Biochemist: Which surface of the target, UDP-glucuronate decarboxylase, does this nanobody cover?

Structural biologist: An exposed strand, the loop following it, and the largely hydrophobic face of a neighbouring helix. The structures and binding effects here may be plausible, but all are computed and none is measured.

Biochemist: The target sequence is MFDYHRQHGIEIRIARIFNTYGPRMNIDDGRVVSNFIAQAIRNEPLTVQLPGTQTRSFCYVSDMVDGLIRLMEGENTGPINIGNPGEFTMVELAEAVKELINPEVKISMVENTPDDPRQRKPDITKAKELLGWEPTVKLRDGLPLMEEDFRA

The starting nanobody is QVKLEESGGGSVQAGGSLRLSCAASGHDSSSRELGWFRQVPGKEREGVARIESSGGGTWYADSVRDRFTISQDNAKNTVYLQMNSLKLEDTAIYYCTLRELPYHDVGEIMIVWGQGTQVTVSS

Modelled complex:
């Protein structure tokens, strides 16, 4: 990305994003939020990869788009991190999905895949300072909205 | 290199129509959004309309809803903005934009602006 070059008035901007979730994701895209919601809807166990204590940060799609639009409206070309710095373990995410969507499903621990990389929470200092942006949708509020989309 | 070429701007009397076009090249985009922003001198840029490459999802600013129509020809990687019932308030520089869709894990999103095309509405 740093090797991009502005030519003839073409302007390029870069955002680094962190785990977008929400409506219009593919129910079968293999991502953890999609998988847990799909399992809960299908009345199947929520399969958490061991150890389950690994953390990720999730940014609801409307917050993500708002951040991207603000980057487009301003003069900064990035890179700027856009994401939600709230962290959740995979067990905490599964528990939230169970509680909010289908309390009858069980949480089942499974062996980790070799390609489950560690993730760090986003540092959104630049987004706050340069774009006046921060996330507003909490995970527990966004998950039911994504469920509604998947059932439709 | 990604390139956005706008055309179709110009002057028109209020109540008239214009059609903007923007051809995108140099981006292998099966998953992107094309759209239009506009800027009145001395004011911030504002979104006008945008359309996703798959599924045809569209968005319009309230100020242009029912007067403007965004469409695309994916084979030509081109987006169009049909602007009807133009008002003096629609006078602005109109910019074509390309944004990669954010539906993935950790990664980078590229956003590209065109050079802009002037639209002037007179009474």
């Amino acid at each position: 990305m740093f090797d991009y070059h502005r030519q003839h008035g073409i302007e390029i901007r870069i955002a680094r994003i962190f785990n977008t979730y929400g409506p219009r994701m593919n129910i079968d895209d293999g991502r953890v939020v999609s998988n847990f919601i799909a399992q809960a809807i299908r009345n199947e166990p929520l399969t958490v990869q061991l150890p389950g204590t690994q953390t990720r940060s999730f940014c609801y799609v409307s917050d993500m788009v708002d951040g991207l639009i603000r980057l487009m409206e301003g003069e900064n070309t990035g890179p700027i991190n856009i994401g939600n710095p709230g962290e959740f373990t995979m067990v905490e995410l599964a528990e939230a999905v169970k509680e909010l969507i289908n309390p009858e499903v069980k949480i089942s621990m499974v062996e980790n895949t070799p390609d489950d990389p560690r993730q760090r929470k986003p540092d959104i200092t630049k987004a706050k300072e340069l774009l006046g942006w921060e996330p507003t949708v909490k995970l527990r509020d966004g998950l039911p909205l994504m469920e509604e989309d998947f059932r439709a | 290199q990604v390139k956005l070429e706008e055309s179709g701007g110009g002057s028109v009397q209020a109540g008239g129509s214009l059609r903007l076009s923007c051809a995108a090249s140099g981006h292998d985009s099966s998953s992107r959004e094309l759209g239009w922003f506009r800027q009145v001198p001395g004011k911030e840029r504002e979104g006008v309309a945008r359309i996703e490459s798959s599924g045809g999802g569209t968005w319009y600013a309230d100020s242009v809803r029912d007067r403007f129509t965004i469409s695309q020809d994916n084979a030509k990687n081109t987006v169009y903005l049909q602007m009807n019932s133009l008002k003096l308030e629609d006078t602005a520089i109109y910019y074509c934009t390309l944004r990669e869709l954010p539906y993935h894990d950790v990664g980078e999103i590229m956003i590209v602006w065109g050079q802009g095309t002037q639209v002037t509405v007179s009474s």

With residues numbered sequentially along each chain, not by an antibody scheme, how do they meet?

Structural biologist: The binder's CDR3 runs along the strand. Its Gly107, Ile109 and Ile111, followed by framework Trp113, form backbone hydrogen bonds with target Ile17, Ala15, Arg13 and Glu11, respectively. Binder residues 102 to 105 meet the loop, while Phe37 and Thr97 rest against target Met72 on the helix.

Biochemist: What happens with R50K in CDR2 and Y103Q in CDR3?

Structural biologist: Predicted binding is greatly reduced, and no reliable pose emerges. Originally, binder Arg50 lies against target Ile69, and Tyr103 against Met25 and Val61. Lysine keeps the charge, whereas glutamine gives up a ring suited to hydrophobic neighbours, but the pair cannot separate their effects.

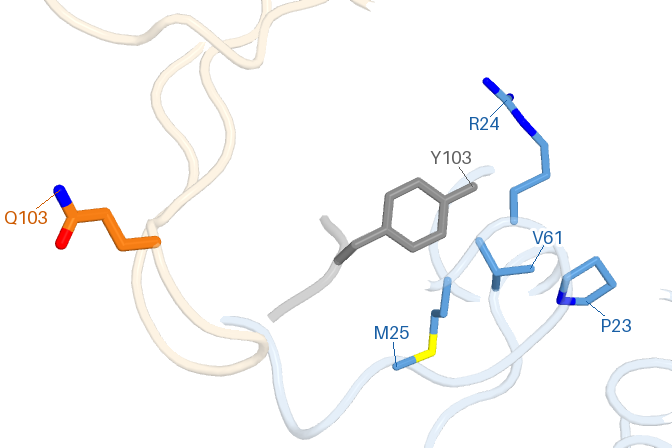
Y103Q overlaid on the earlier pose, with the old side chain gray, the new one orange, and target Pro23, Arg24, Met25 and Val61 blue. Dashes in these pictures mark polar contacts in a single prediction; the text goes by what most predictions agree on, which may be fewer bonds.

Biochemist: And T97W with I109F, both in CDR3?

Structural biologist: This design is expected to be a much weaker binder. In the starting complex, Thr97 touches target Met72, and Ile109 sits against Ile17 and Leu68. Either aromatic replacement could crowd the interface, though without a dependable pose that is only an inference.

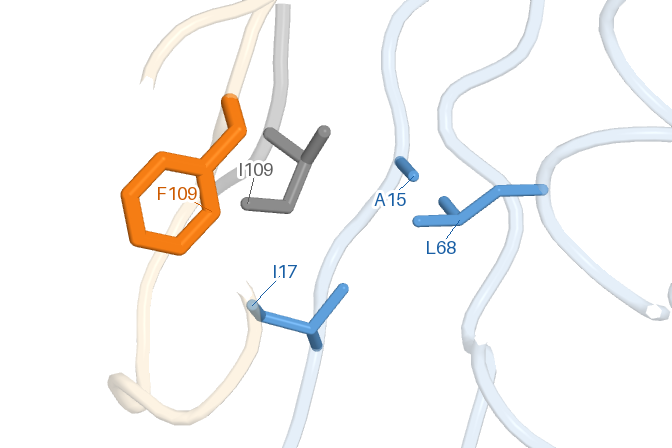
I109F beside target Ala15, Ile17 and Leu68.

Biochemist: How about T97I with G107Y?

Structural biologist: It is far inferior by the score, with no trustworthy placement. Isoleucine removes the hydroxyl of the threonine beside target Met72. Tyrosine adds bulk where the binder's glycine brings its backbone up to target Ile17. Either change might be responsible.

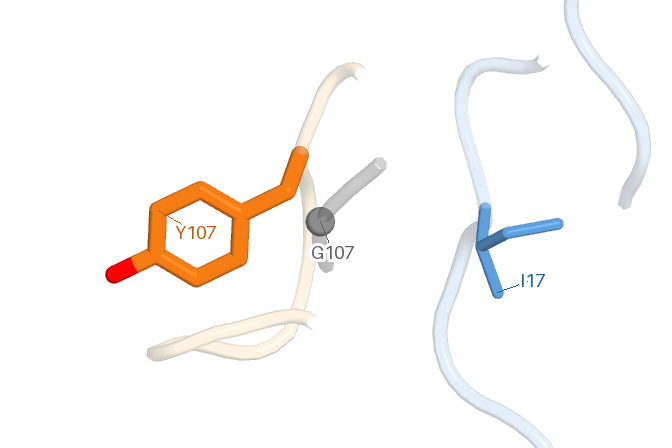
G107Y next to target Ile17.

Biochemist: What do E33I in CDR1 and H104R in CDR3 do?

Structural biologist: They are predicted to improve binding, so this design becomes the incumbent, the one to build on and compare against. Binder position 33 has no persistent target contact before or after. Arg104, like the histidine, lies against target Ile17 and shares a backbone hydrogen bond with Thr20. Elsewhere, binder Met110 gains contact with Ile12, while Pro102 and Ile109 lose Leu68. These shifts don't clearly explain the gain, and neither mutation can take sole credit.

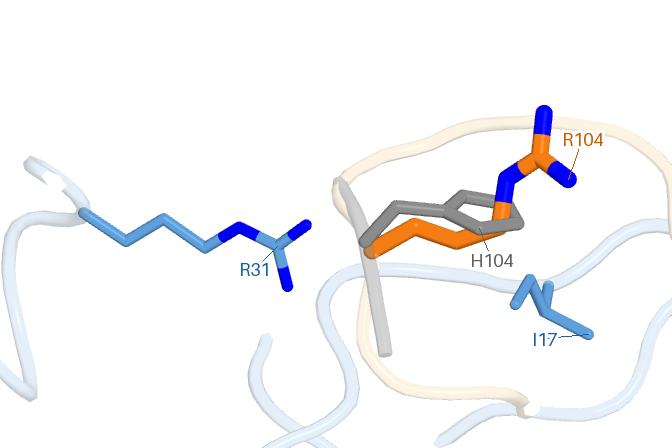
H104R with target Ile17 and Arg31.

Biochemist: Then R99I and V112L, in CDR3?

Structural biologist: That pair is predicted to impair binding severely. Ile99 keeps the arginine's contact with target Leu68 and adds Met72, while Leu112 settles against Ile10, which valine only grazes. However, binder Glu52 loses its salt bridge to target Arg24, and Arg45 its backbone bond to Glu73. The extra hydrophobic contact may come at the cost of polar ones elsewhere.

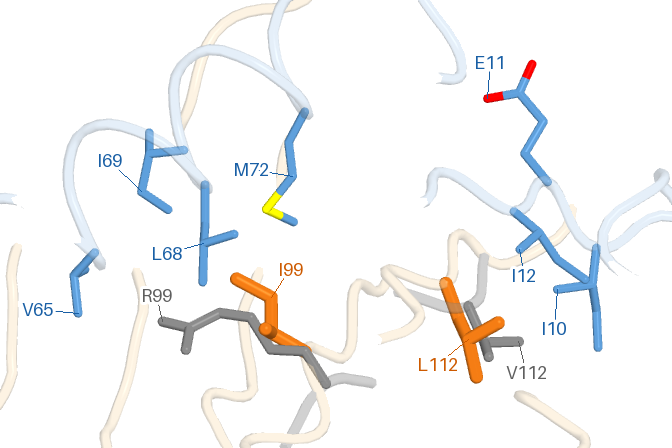
R99I and V112L among target residues including Ile10, Leu68 and Met72.

Biochemist: What about E108D with I111P, further along that loop?

Structural biologist: The design is greatly inferior by the score and has no convincing pose. In the incumbent, Glu108 lies against target Ile14 and Arg16, and aspartate has less reach. Ile111 pairs with the backbone of target Arg13 and touches Leu71 and Met72. Proline lacks an amide hydrogen and suits strands poorly, making it a plausible but unproven cause.

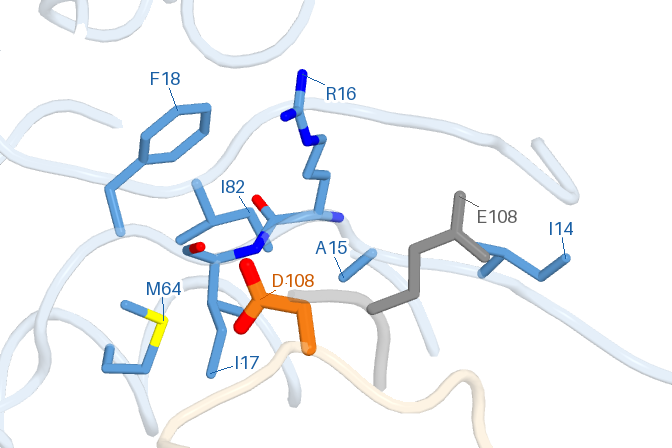
E108D overlaid on the earlier pose, near target Ile14, Arg16 and Phe18.

Biochemist: How does D105S fare?

Structural biologist: Predicted binding is sharply reduced. In the incumbent, Asp105 only brushes target Ile17, Asn19 and Arg31. Serine makes backbone hydrogen bonds with Asn19 and Asp29 and touches Ile27, but binder Pro102 loses its bond to Thr20, and Tyr103 loses Pro23 and Met25. The aspartate may help position this stretch of CDR3, perhaps through attraction to Arg31.

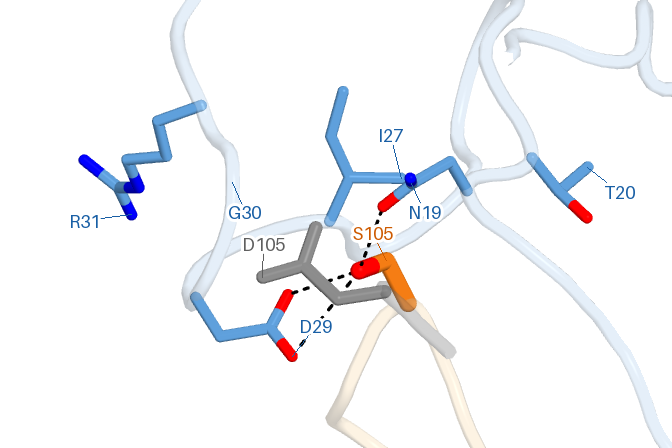
D105S with target Asn19, Ile27, Asp29 and Arg31.

Biochemist: And Y103S?

Structural biologist: It is expected to be a far weaker binder. The incumbent's tyrosine nestles against target Gly22, Met25 and Val61 and hydrogen-bonds to the backbone of Pro23. Serine retains just a glancing contact with Arg31, and binder Pro102 again loses Thr20. A hydroxyl on so short a side chain apparently cannot replace the ring's reach.

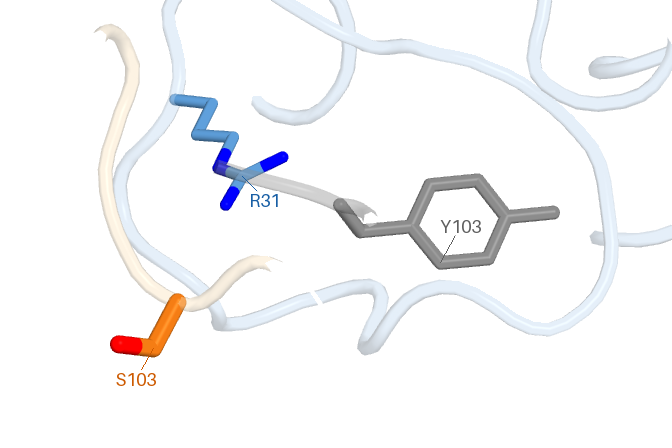
Y103S near target Arg31, with the old binder overlaid on the new pose.

Biochemist: What does T97I do by itself?

Structural biologist: It is predicted to impair binding heavily, leaving no reliable pose. Isoleucine might seem a natural partner for target Met72, yet this mutation alone is enough for a large loss. Threonine's smaller size or its hydroxyl may matter, and the contacts don't say which.

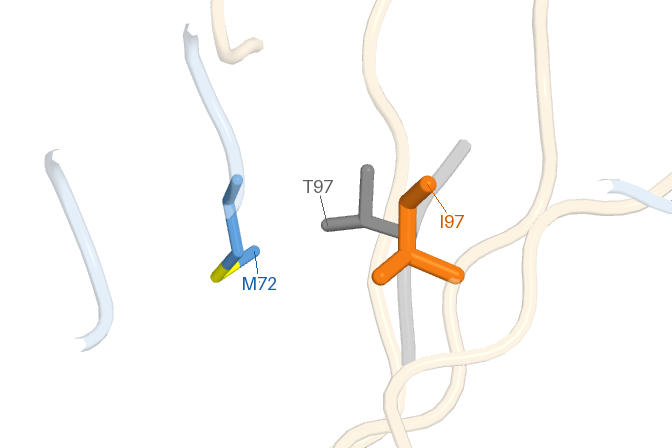
T97I beside target Met72.

Biochemist: How about M110V, also in CDR3?

Structural biologist: This design is superior by the score and becomes the incumbent, keeping E33I and H104R. Valine touches target Ile12 just as methionine does, and binder Ile109 regains Leu68. Valine branches close to the backbone and favors extended strands, so it may steady the segment that pairs with the target.

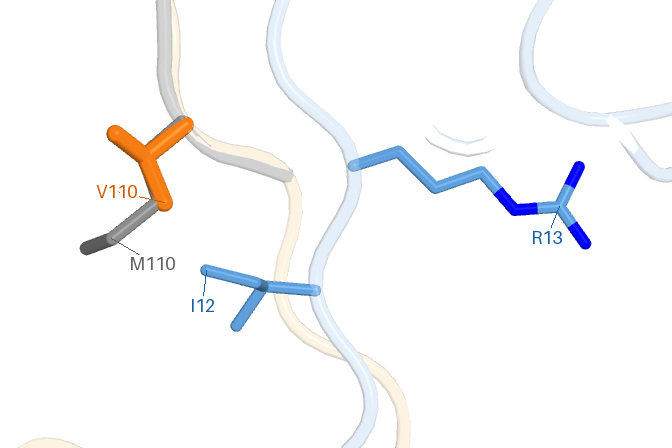
M110V with target Ile12 and Arg13.

Biochemist: And its neighbour, with I109Y?

Structural biologist: Predicted binding is drastically reduced, and the nanobody has no dependable placement. Ile109 bonds to the backbone of target Ala15 and tucks between Ile17 and Leu68, linking strand and helix. A long, rigid ring probably fits that space poorly.

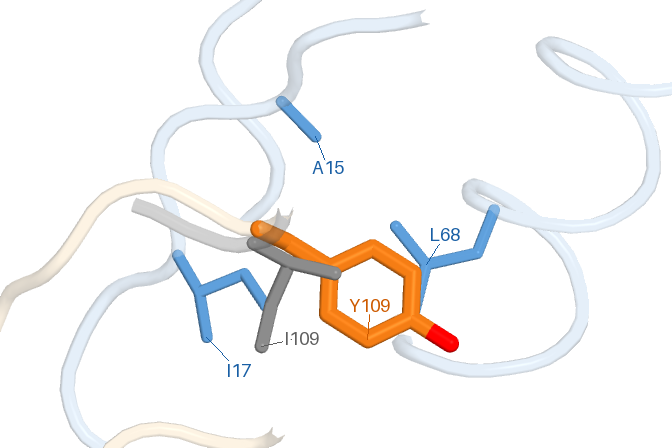
I109Y among target Ala15, Ile17 and Leu68.

Biochemist: What if Y103S is combined with G107V?

Structural biologist: The combination is far inferior by the score, with no credible pose. Serine removes the ring that meets target Met25 and Val61, already costly in the previous incumbent. Valine could hinder the backbone bond to target Ile17, but its share is unknown.

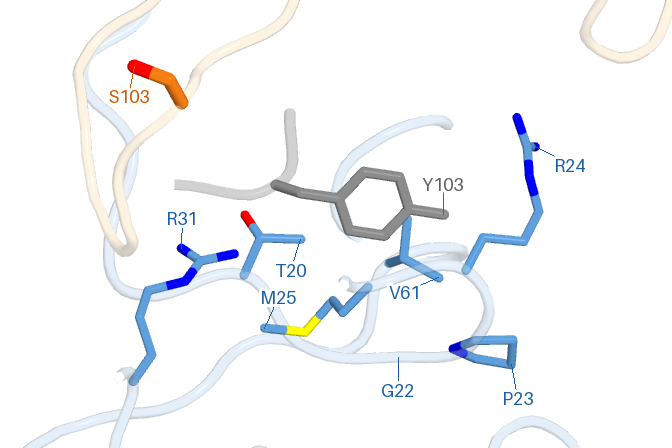
Y103S overlaid on the earlier pose, with target Pro23, Met25 and Val61.

Biochemist: And Y103Q alone?

Structural biologist: That is expected to be a much weaker binder. Glutamine keeps no lasting target contact, giving up Pro23, Met25 and Val61. Binder Pro102 and Arg104 both lose their bonds to Thr20, although Glu108 gains a salt bridge with Arg16. The ring seems to anchor its neighbours too.

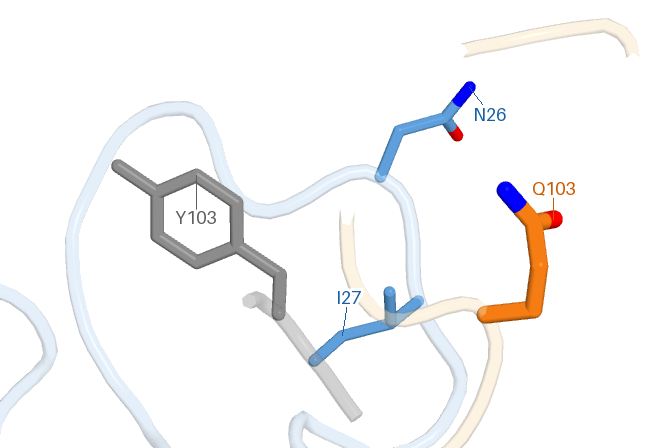
Y103Q near target Asn26 and Ile27, with the old binder overlaid on the new pose.

Biochemist: What about I109F without an accompanying mutation?

Structural biologist: It is predicted to impair binding greatly, and the pose becomes unreliable. Phenylalanine lacks tyrosine's hydroxyl yet also fares badly, suggesting that the space by target Ile17 and Leu68 selects for size and shape as well as hydrophobicity.

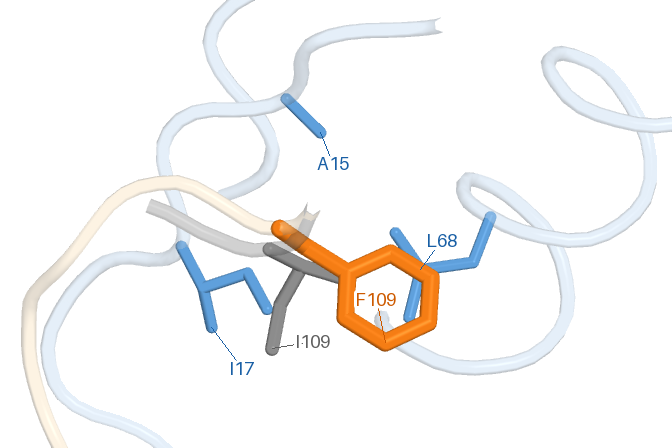
I109F with target Ala15, Ile17 and Leu68.

Biochemist: How does Y103F compare?

Structural biologist: Predicted binding is reduced, though less than with serine or glutamine. The ring still meets target Met25 and Val61 and also touches Thr20 and Arg24, but the hydrogen bond to Pro23's backbone is gone. I infer that the ring does much of the work and the hydroxyl adds to it.

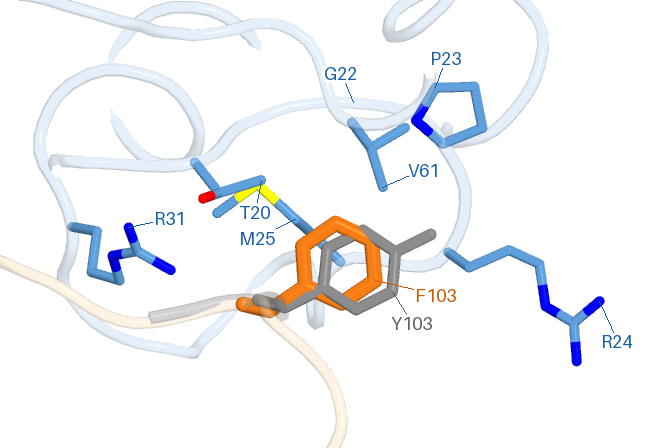
Y103F with target Thr20, Pro23, Arg24, Met25 and Val61.

Biochemist: And P102W?

Structural biologist: This design is far inferior by the score, without a convincing pose. Pro102 rests against target Met64, and its backbone hydrogen-bonds to Thr20. Tryptophan is much larger and removes proline's backbone restraint, either of which could unsettle the loop.

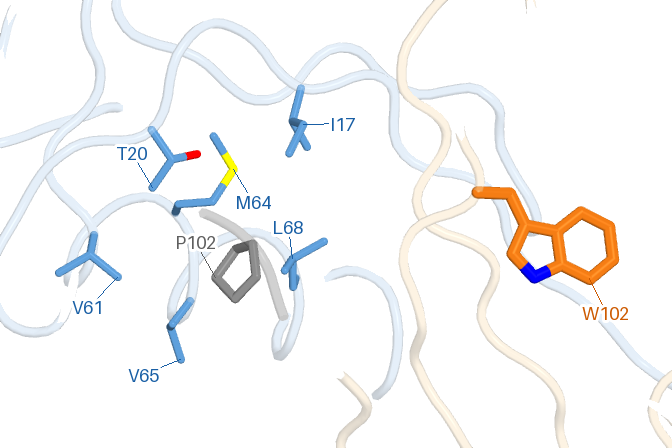
P102W overlaid on the earlier pose, near target Thr20, Met64 and Leu68.

Biochemist: Which design comes out best overall?

Structural biologist: The one carrying E33I, H104R and M110V. It is expected to be a much stronger binder than the starting nanobody, and its interface is modelled with confidence.

Its sequence is QVKLEESGGGSVQAGGSLRLSCAASGHDSSSRILGWFRQVPGKEREGVARIESSGGGTWYADSVRDRFTISQDNAKNTVYLQMNSLKLEDTAIYYCTLRELPYRDVGEIVIVWGQGTQVTVSS

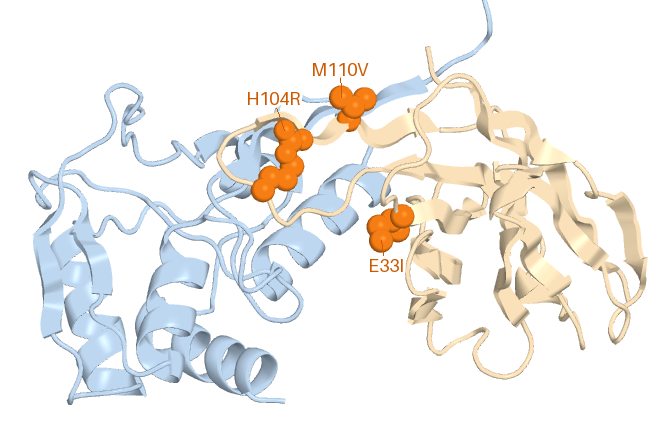
The final complex, with the target pale blue, the binder pale orange, and the side chains changed by E33I, H104R and M110V as orange spheres.

Biochemist: So what does this target want from a binder?

Structural biologist: The predictions favor an extended backbone, through binder Gly107, Ile109, Ile111 and Trp113, paired with the target strand from Glu11 to Ile17. Along it, they prefer isoleucine at 109 against target Ile17 and Leu68, and valine over methionine at 110. Beside target Met72, they prefer threonine at 97.

At the target's loop, they favor compact proline at 102, tyrosine at 103 to cover Met25 and Val61 and bond to Pro23, and aspartate at 105, which forms a salt bridge with target Arg31 in the final design. Arg104 and Ile33 are supported only as a pair.

They disfavor aromatic rings at 109, tryptophan at 102, isoleucine at 97 and losing the ring at 103. Replacing Gly107 or putting proline into the paired strand looks risky, though those mutations appear only in combinations. New contacts are not favored when they come with the loss of the hydrogen bonds to target Thr20.